The target is a bifunctional inhibitor/plant lipid transfer protein/seed storage helical domain-containing protein from Ranunculaceae.

Target sequence: MAMVAIAMVGFFISNNQVLGQPGCSGDFGLLVEPCWNFVSKQGPMVRPSQECCSSVRSVNVGCVCKYMTDKDERVLSMQKIVYVAGFCGRPLAHGSRCGSYRVP

Starting minibinder: SELEKEEEEVEEEEEKVTFDVKLAYIGLPESKRKEFLKYVEEKFREIEELASNPESSFEEIKEKLKSVLRELRAFSRKISQ

Predicted structure:
Amino acid sequence: MAMVAIAMVGFFISNNQVLGQPGCSGDFGLLVEPCWNFVSKQGPMVRPSQECCSSVRSVNVGCVCKYMTDKDERVLSMQKIVYVAGFCGRPLAHGSRCGSYRVP
Amino acid sequence: SELEKEEEEVEEEEEKVTFDVKLAYIGLPESKRKEFLKYVEEKFREIEELASNPESSFEEIKEKLKSVLRELRAFSRKISQ
Repeated sequence: MAMVAIAMVGFFISNNQVLGQPGCSGDFGLLVEPCWNFVSKQGPMVRPSQECCSSVRSVNVGCVCKYMTDKDERVLSMQKIVYVAGFCGRPLAHGSRCGSYRVP
Repeated sequence: SELEKEEEEVEEEEEKVTFDVKLAYIGLPESKRKEFLKYVEEKFREIEELASNPESSFEEIKEKLKSVLRELRAFSRKISQ
């Protein structure tokens, strides 16, 4: 079993060095619990809950997309994130990227 | 197997906590990030201590991760005010 603390410390060091762009403003922590099941790679693509959409509408999801790493893409579906953003009224721009995924 | 499923559930909960920390971090003003990371380190140490105990079950570790997720959300909201 991989130890959570070791992986998480390495994650922070790597992200601080790689991303280097703390330009997002907003309470992005609100996204995780209500939206996880709608953007996880596990399971089918389904319409997000009202709770998830409330959180999505309160933050700049496009900014979150700039911080997606290869590790994040192994567990979260960028296609589902783009779908959820559009469904919740915050469609991402054509041709922009969420991680490695180009928005249609 | 049943043990593989329990391990996968713990791993998924770890991923949620990791991602929540990242999202909270990038959304905090720069002046609050050090305080947030110090709190995160304390919570991660608690998880590590629980997980290193040979008597801990996967269910106990999973529940601790869920509790930490809630605590991290509450703390990040508090320091954002």

All structures and binding effects described here are computed predictions, not experimental measurements.

The first variant is D20L, in the binder's first helix, where the aspartate rests against target V32. Computed binding goes up sharply, and this design becomes the incumbent, the best so far and the basis for further edits. Leucine keeps the V32 contact, while binder R73 gains a salt bridge to target D27. A nonpolar side chain probably suits the valine better than a carboxylate, which is costly to withdraw from water.

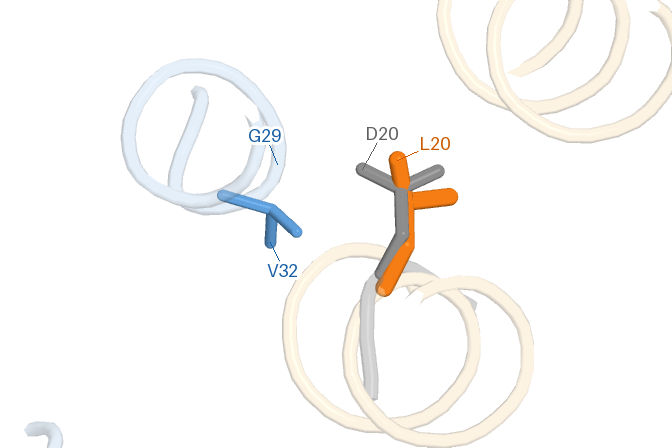
D20L is shown with target G29 and V32, with the old side chain gray, the new one orange and target residues blue. The close-ups each come from a single predicted structure, whose polar contacts are dashed; some don't hold up in repeat predictions, and the text doesn't count them.

E14F+K16M replaces two charged residues in helix 1: the glutamate touches target M1, and the lysine lies across target V32 and W36. Computed binding hardly moves, so the incumbent stays. F14 now meets target M8, and M16 keeps the lysine's partners. Lysine's hydrocarbon stem may already supply the packing that methionine offers.

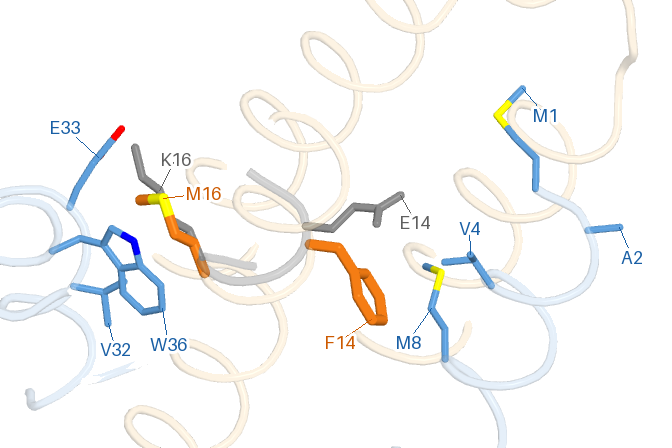
E14F+K16M is shown with target residues including M1, M8, V32 and W36.

G27N adds a side chain where helix 1 grazes target C24, S25, G26 and F28. The variant is predicted to bind much worse and is discarded. Asparagine presses against target C24 and F28. Glycine probably allows a close approach to this loop that the added atoms obstruct.

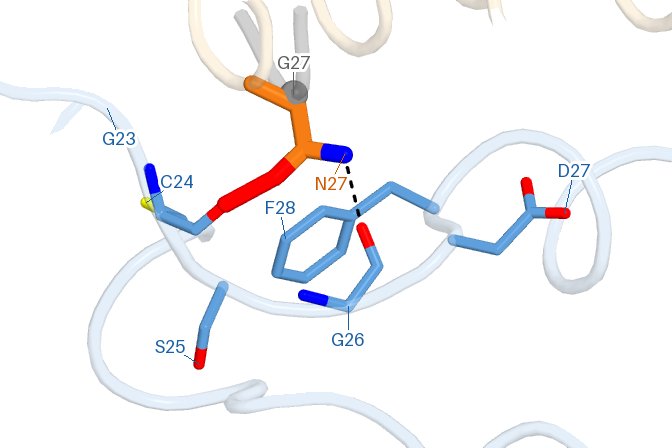
G27N is shown beside the target stretch from G23 to F28.

F19L+V21L+L23N+L69I combines three edits in helix 1 with one in helix 3. Binder F19 contacts target W36, M68 and L76; V21 meets target F12; L23 lies on target F28 and V64; and L69 touches target E33. Computed binding goes down, and the set is rejected. The binder shifts position, with L19 leaving target W36 and N23 giving up target V64 while hydrogen bonding to D27 and the F28 backbone. L21 keeps its partner, but I69 only brushes target V32. A polar residue at 23 may fit its nonpolar surroundings poorly, though no single edit can be blamed.

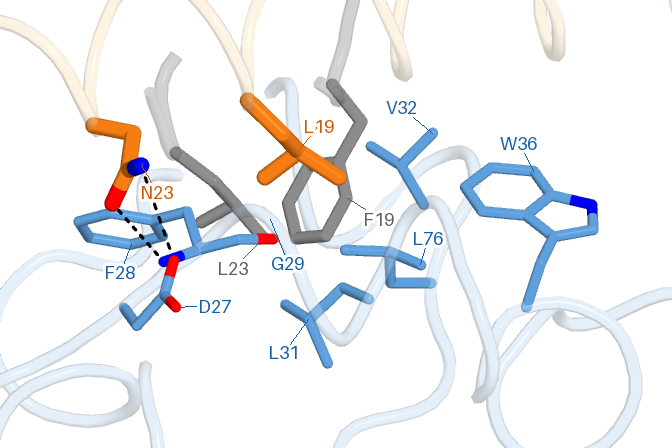
F19L and L23N are shown with target residues including D27, F28, V32, W36 and L76.

F19L is next tried alone, removing the ring that touches target W36, M68 and L76. This design is predicted to bind better and becomes the incumbent. Leucine retains W36 and L76 and exchanges M68 for V32, which binder L20 stops touching. Its branched shape may fit this hydrophobic patch well, although the contacts alone do not explain the gain. A useful edit can evidently be hidden within an unfavorable combination.

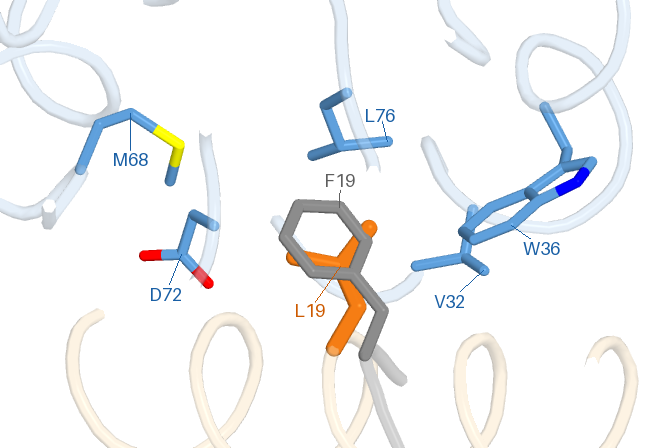
F19L is shown with target V32, W36, M68, D72 and L76.

L23Y puts a larger, aromatic residue in place of the leucine on target F28 and V64. Computed binding goes down steeply, and leucine stays. Tyrosine keeps both partners, reaches target M68 and hydrogen bonds to target D72. However, binder E15 loses target W36, L19 loses target V32, and G27 loses its backbone hydrogen bond to target G26. The ring probably wedges the helix out of its seat, at a cost its new contacts cannot repay.

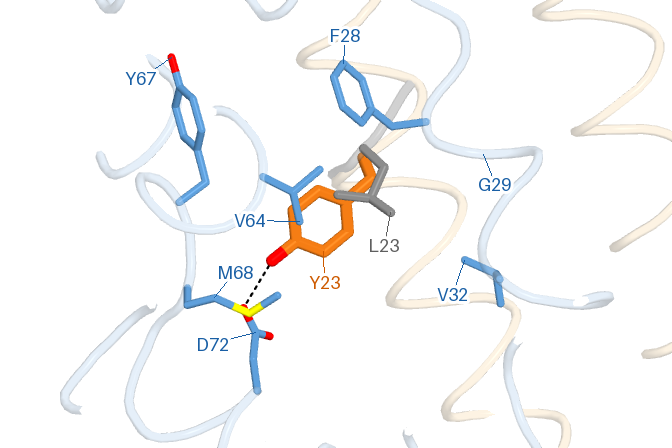
L23Y is shown with target residues including F28, V64, M68 and D72.

R73K alters a helix 3 arginine that touches target G29 and forms a salt bridge with target E33. Predicted binding is about the same, leaving the incumbent in place. Lysine preserves the bridge and leans on target L30, so the two long, positive side chains appear interchangeable here.

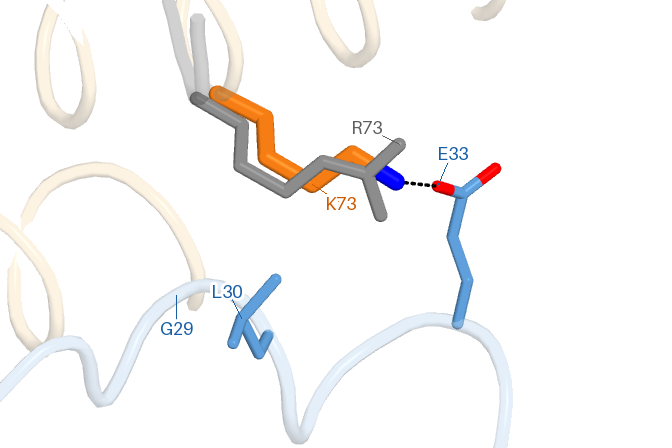
R73K is shown with target G29, L30 and E33.

L19Y+V21I enlarges two helix 1 residues, the leucine on target V32, W36 and L76 and the valine on target F12. There is little change in computed binding, and neither edit is kept. Tyrosine gives up V32 but adds target V75 and a hydrogen bond to target D72, while isoleucine moves to target V9. Gains and losses may cancel, but position 19 seems able to accommodate a ring.

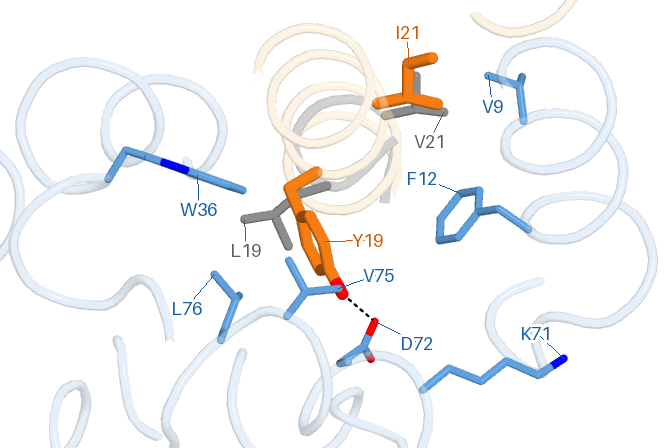
L19Y+V21I is shown with target residues including V9, F12, W36, D72 and V75.

F44V shrinks a helix 2 residue that rests on target V9. The variant is predicted to bind about as well as the incumbent, which is retained. Valine has no persistent contact with the target, suggesting that the phenylalanine's packing contributes little.

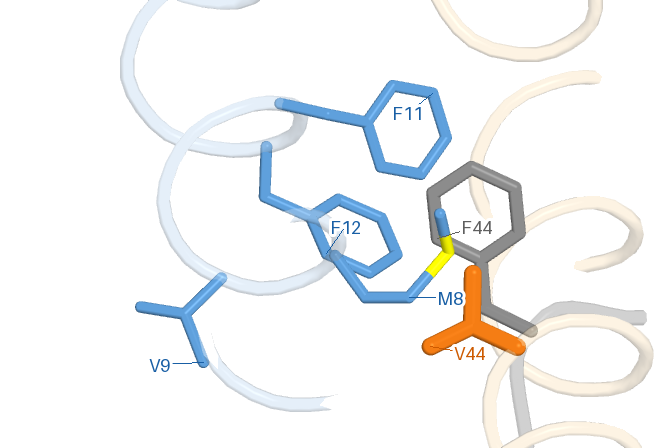
F44V is shown with target M8, V9, F11 and F12.

R73D reverses the charge of the binder arginine that touches target G29 and pairs with target E33. Computed binding holds roughly level, and arginine stays. The aspartate loses the bridge and sits near the like charge of target D27, while binder L20, K22 and L37 gain contacts with target V32, Y67 and I13, respectively. These may compensate, or the salt bridge may be worth little, as is common where water screens charges.

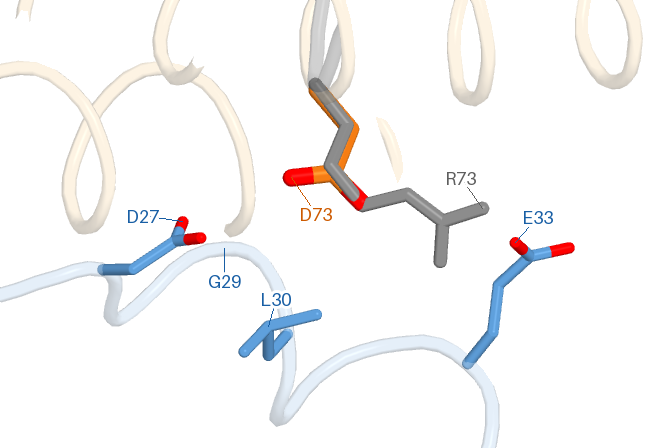
R73D is shown with target D27, G29, L30 and E33.

E8R+L69F changes a helix 1 glutamate with no lasting target contact and the helix 3 leucine beside target E33. Computed binding goes up, and both edits enter the incumbent. F69 covers target V32 as well as E33, whereas R8 only skims target Q42; binder E12 loses a hydrogen bond to target W36. Extra nonpolar packing on V32 is a plausible cause, but the two edits are not tested separately.

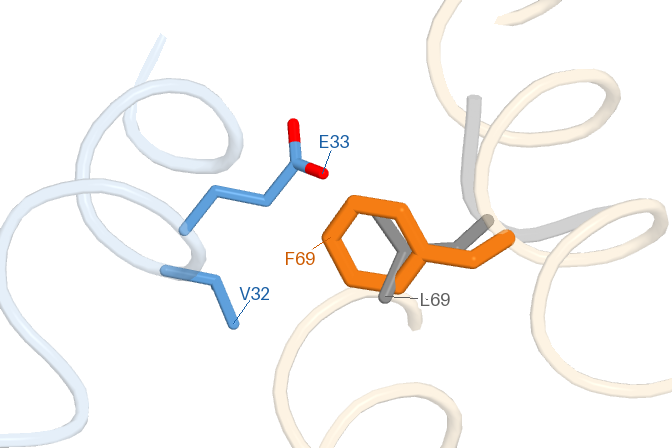
L69F is shown with target V32 and E33.

E14Q neutralizes the binder glutamate, which in this incumbent touches target A2. Predicted binding is essentially unchanged, so the edit is dropped. Glutamine contacts target V4 instead. The shifting partners of position 14 suggest that it has no fixed role against the target's N-terminus.

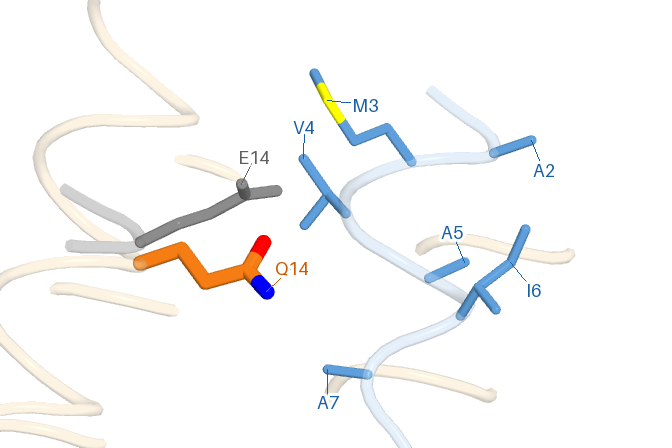
E14Q is shown beside the target stretch from A2 to A7.

E15S+K16I+L20F+V21L reworks the middle of helix 1. Binder E15 lies on target W36 and V75, K16 on target V32 and W36, L20 on target G29, and V21 on target F12. The design is predicted to bind far worse and is rejected. S15 and I16 hold only W36, and L21 loses steady contact. F20 adds target V32, but binder F69 loses it, and binder I26 leaves target V64. Shorter side chains at 15 and 16, or crowding at 20, could be responsible.

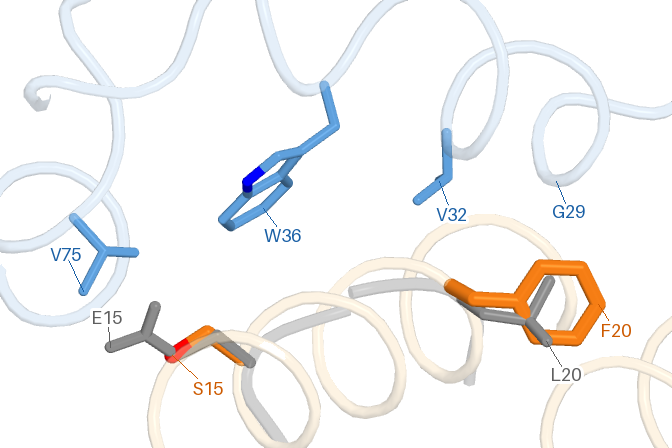
E15S and L20F are shown with target G29, V32, W36 and V75.

Y25R replaces a helix 1 tyrosine that touches target L19. With computed binding about level, the incumbent stands. Arginine hydrogen bonds to the backbone of target N15 and contacts target N16, while binder G27 loses its bond to target G26. The exchange appears to be an even trade.

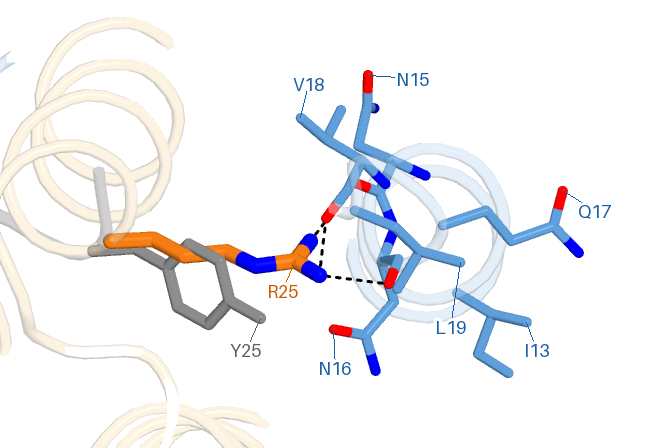
Y25R is shown with target residues including N15, N16 and L19.

E12I puts a hydrophobic residue where the binder's glutamate meets target W36. It makes no clear difference to predicted binding and is not adopted. Isoleucine lies against the same tryptophan, perhaps offering little beyond what the glutamate's methylene groups provide.

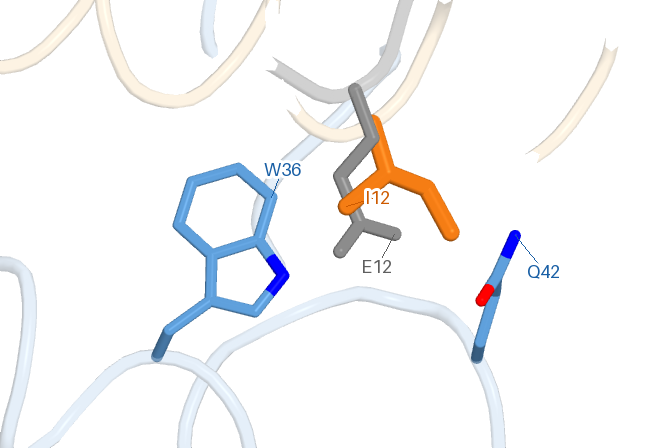
E12I is shown with target W36 and Q42.

K16F+I26S changes the binder lysine on target V32 and W36, along with the isoleucine that contacts target V64 and Y67 and shares a backbone hydrogen bond with target C24. Computed binding goes down by a large margin, and both edits are discarded. The binder moves: F16 turns to target Q42 and V75, S26 merely grazes target L19 and F28, and binder E12 and E15 both leave target W36. Losing the isoleucine's hydrophobic anchor could explain this, as could the bulky ring at 16.

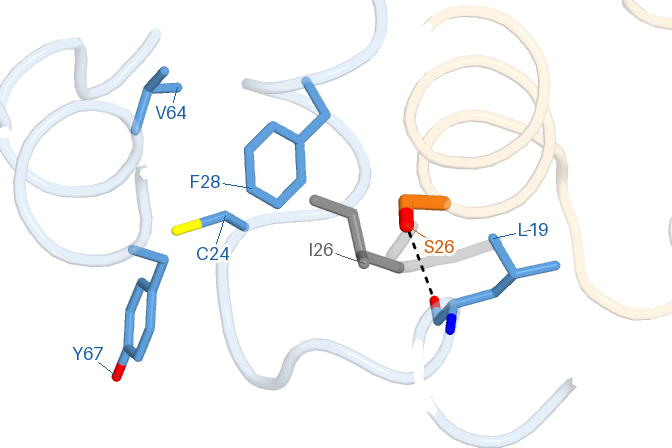
I26S is shown with target L19, C24, F28, V64 and Y67.

L19A+L23A trims two binder leucines, the first on target V32, W36 and L76, the second on target F28 and V64. The result is predicted to bind much worse, so both leucines remain. A19 reaches only V32, and A23 only F28. Methyl groups probably leave this hydrophobic surface underfilled.

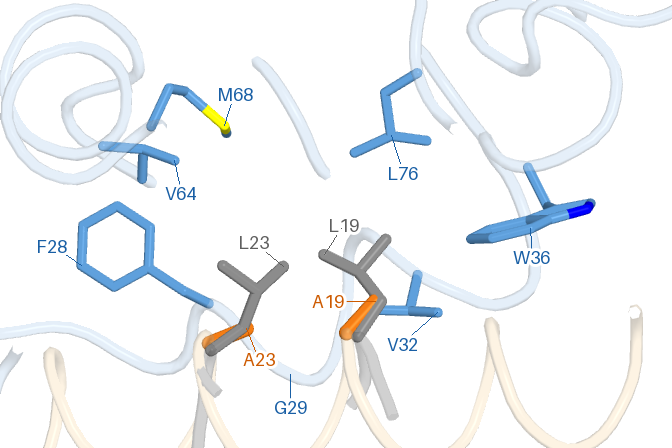
L19A+L23A is shown with target residues including F28, V32, W36, V64 and L76.

E14D+T18I+R33K+R73H spans all three helices. Binder E14 touches target A2, T18 has no stable partner, and R33 brushes target G20, Q21 and G23. R73 contacts target G29 and L30 and, in this incumbent, pairs with target D27. Computed binding goes up, and all four edits are kept. D14 and I18 only graze the target near A5, and K33 makes no steady contact. H73 keeps G29 and L30 and hydrogen bonds to D27, which binder R77 now also touches; binder I26 trades target V64 for F28. A better fit around D27 is possible, but the contacts do not reveal which edit matters.

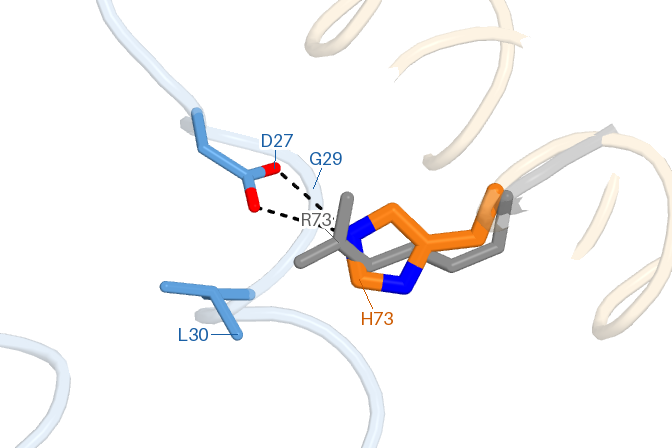
R73H is shown with target D27, G29 and L30.

This design is the best overall and is predicted to bind far better than the start. It carries E8R+E14D+T18I+F19L+D20L+R33K+L69F+R73H.

Final sequence: SELEKEEREVEEEDEKVILLVKLAYIGLPESKKKEFLKYVEEKFREIEELASNPESSFEEIKEKLKSVFRELHAFSRKISQ

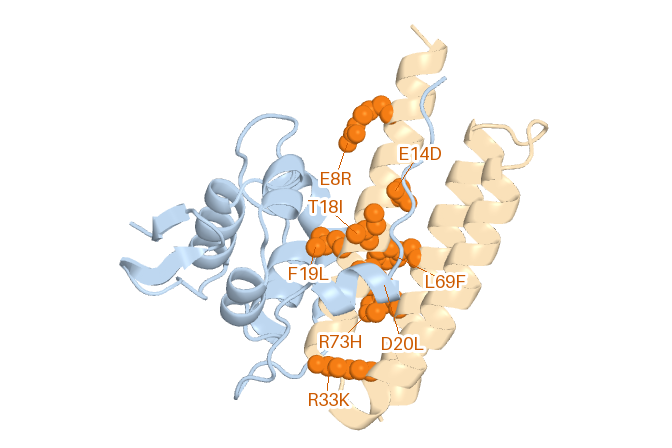
The final complex is shown with the target pale blue, the binder pale orange and side chains that differ from the start as orange spheres.

The predictions favor a helix that lays well-fitted aliphatic side chains across target F28, V32, W36, V64 and L76. On the binder, this means leucine at 19, leucine rather than aspartate at 20, leucine at 23, and glycine at 27, where the backbone meets target G26. Evidence from combined edits also favors isoleucine at 26, phenylalanine at 69, and the long side chains of E15 and K16 over target W36. Binder K22 pairs with target D72 and hydrogen bonds to the Y67 backbone, but its importance is untested.

Binder positions 12, 14, 25, 44 and 73 tolerate the substitutions tried, and neither added hydrophobicity nor a salt bridge guarantees better computed binding. The predictions weigh most clearly against tyrosine at 23, asparagine at 27 and shrinking both 19 and 23 to alanine. More tentatively, they disfavor polar replacements at 23 and 26.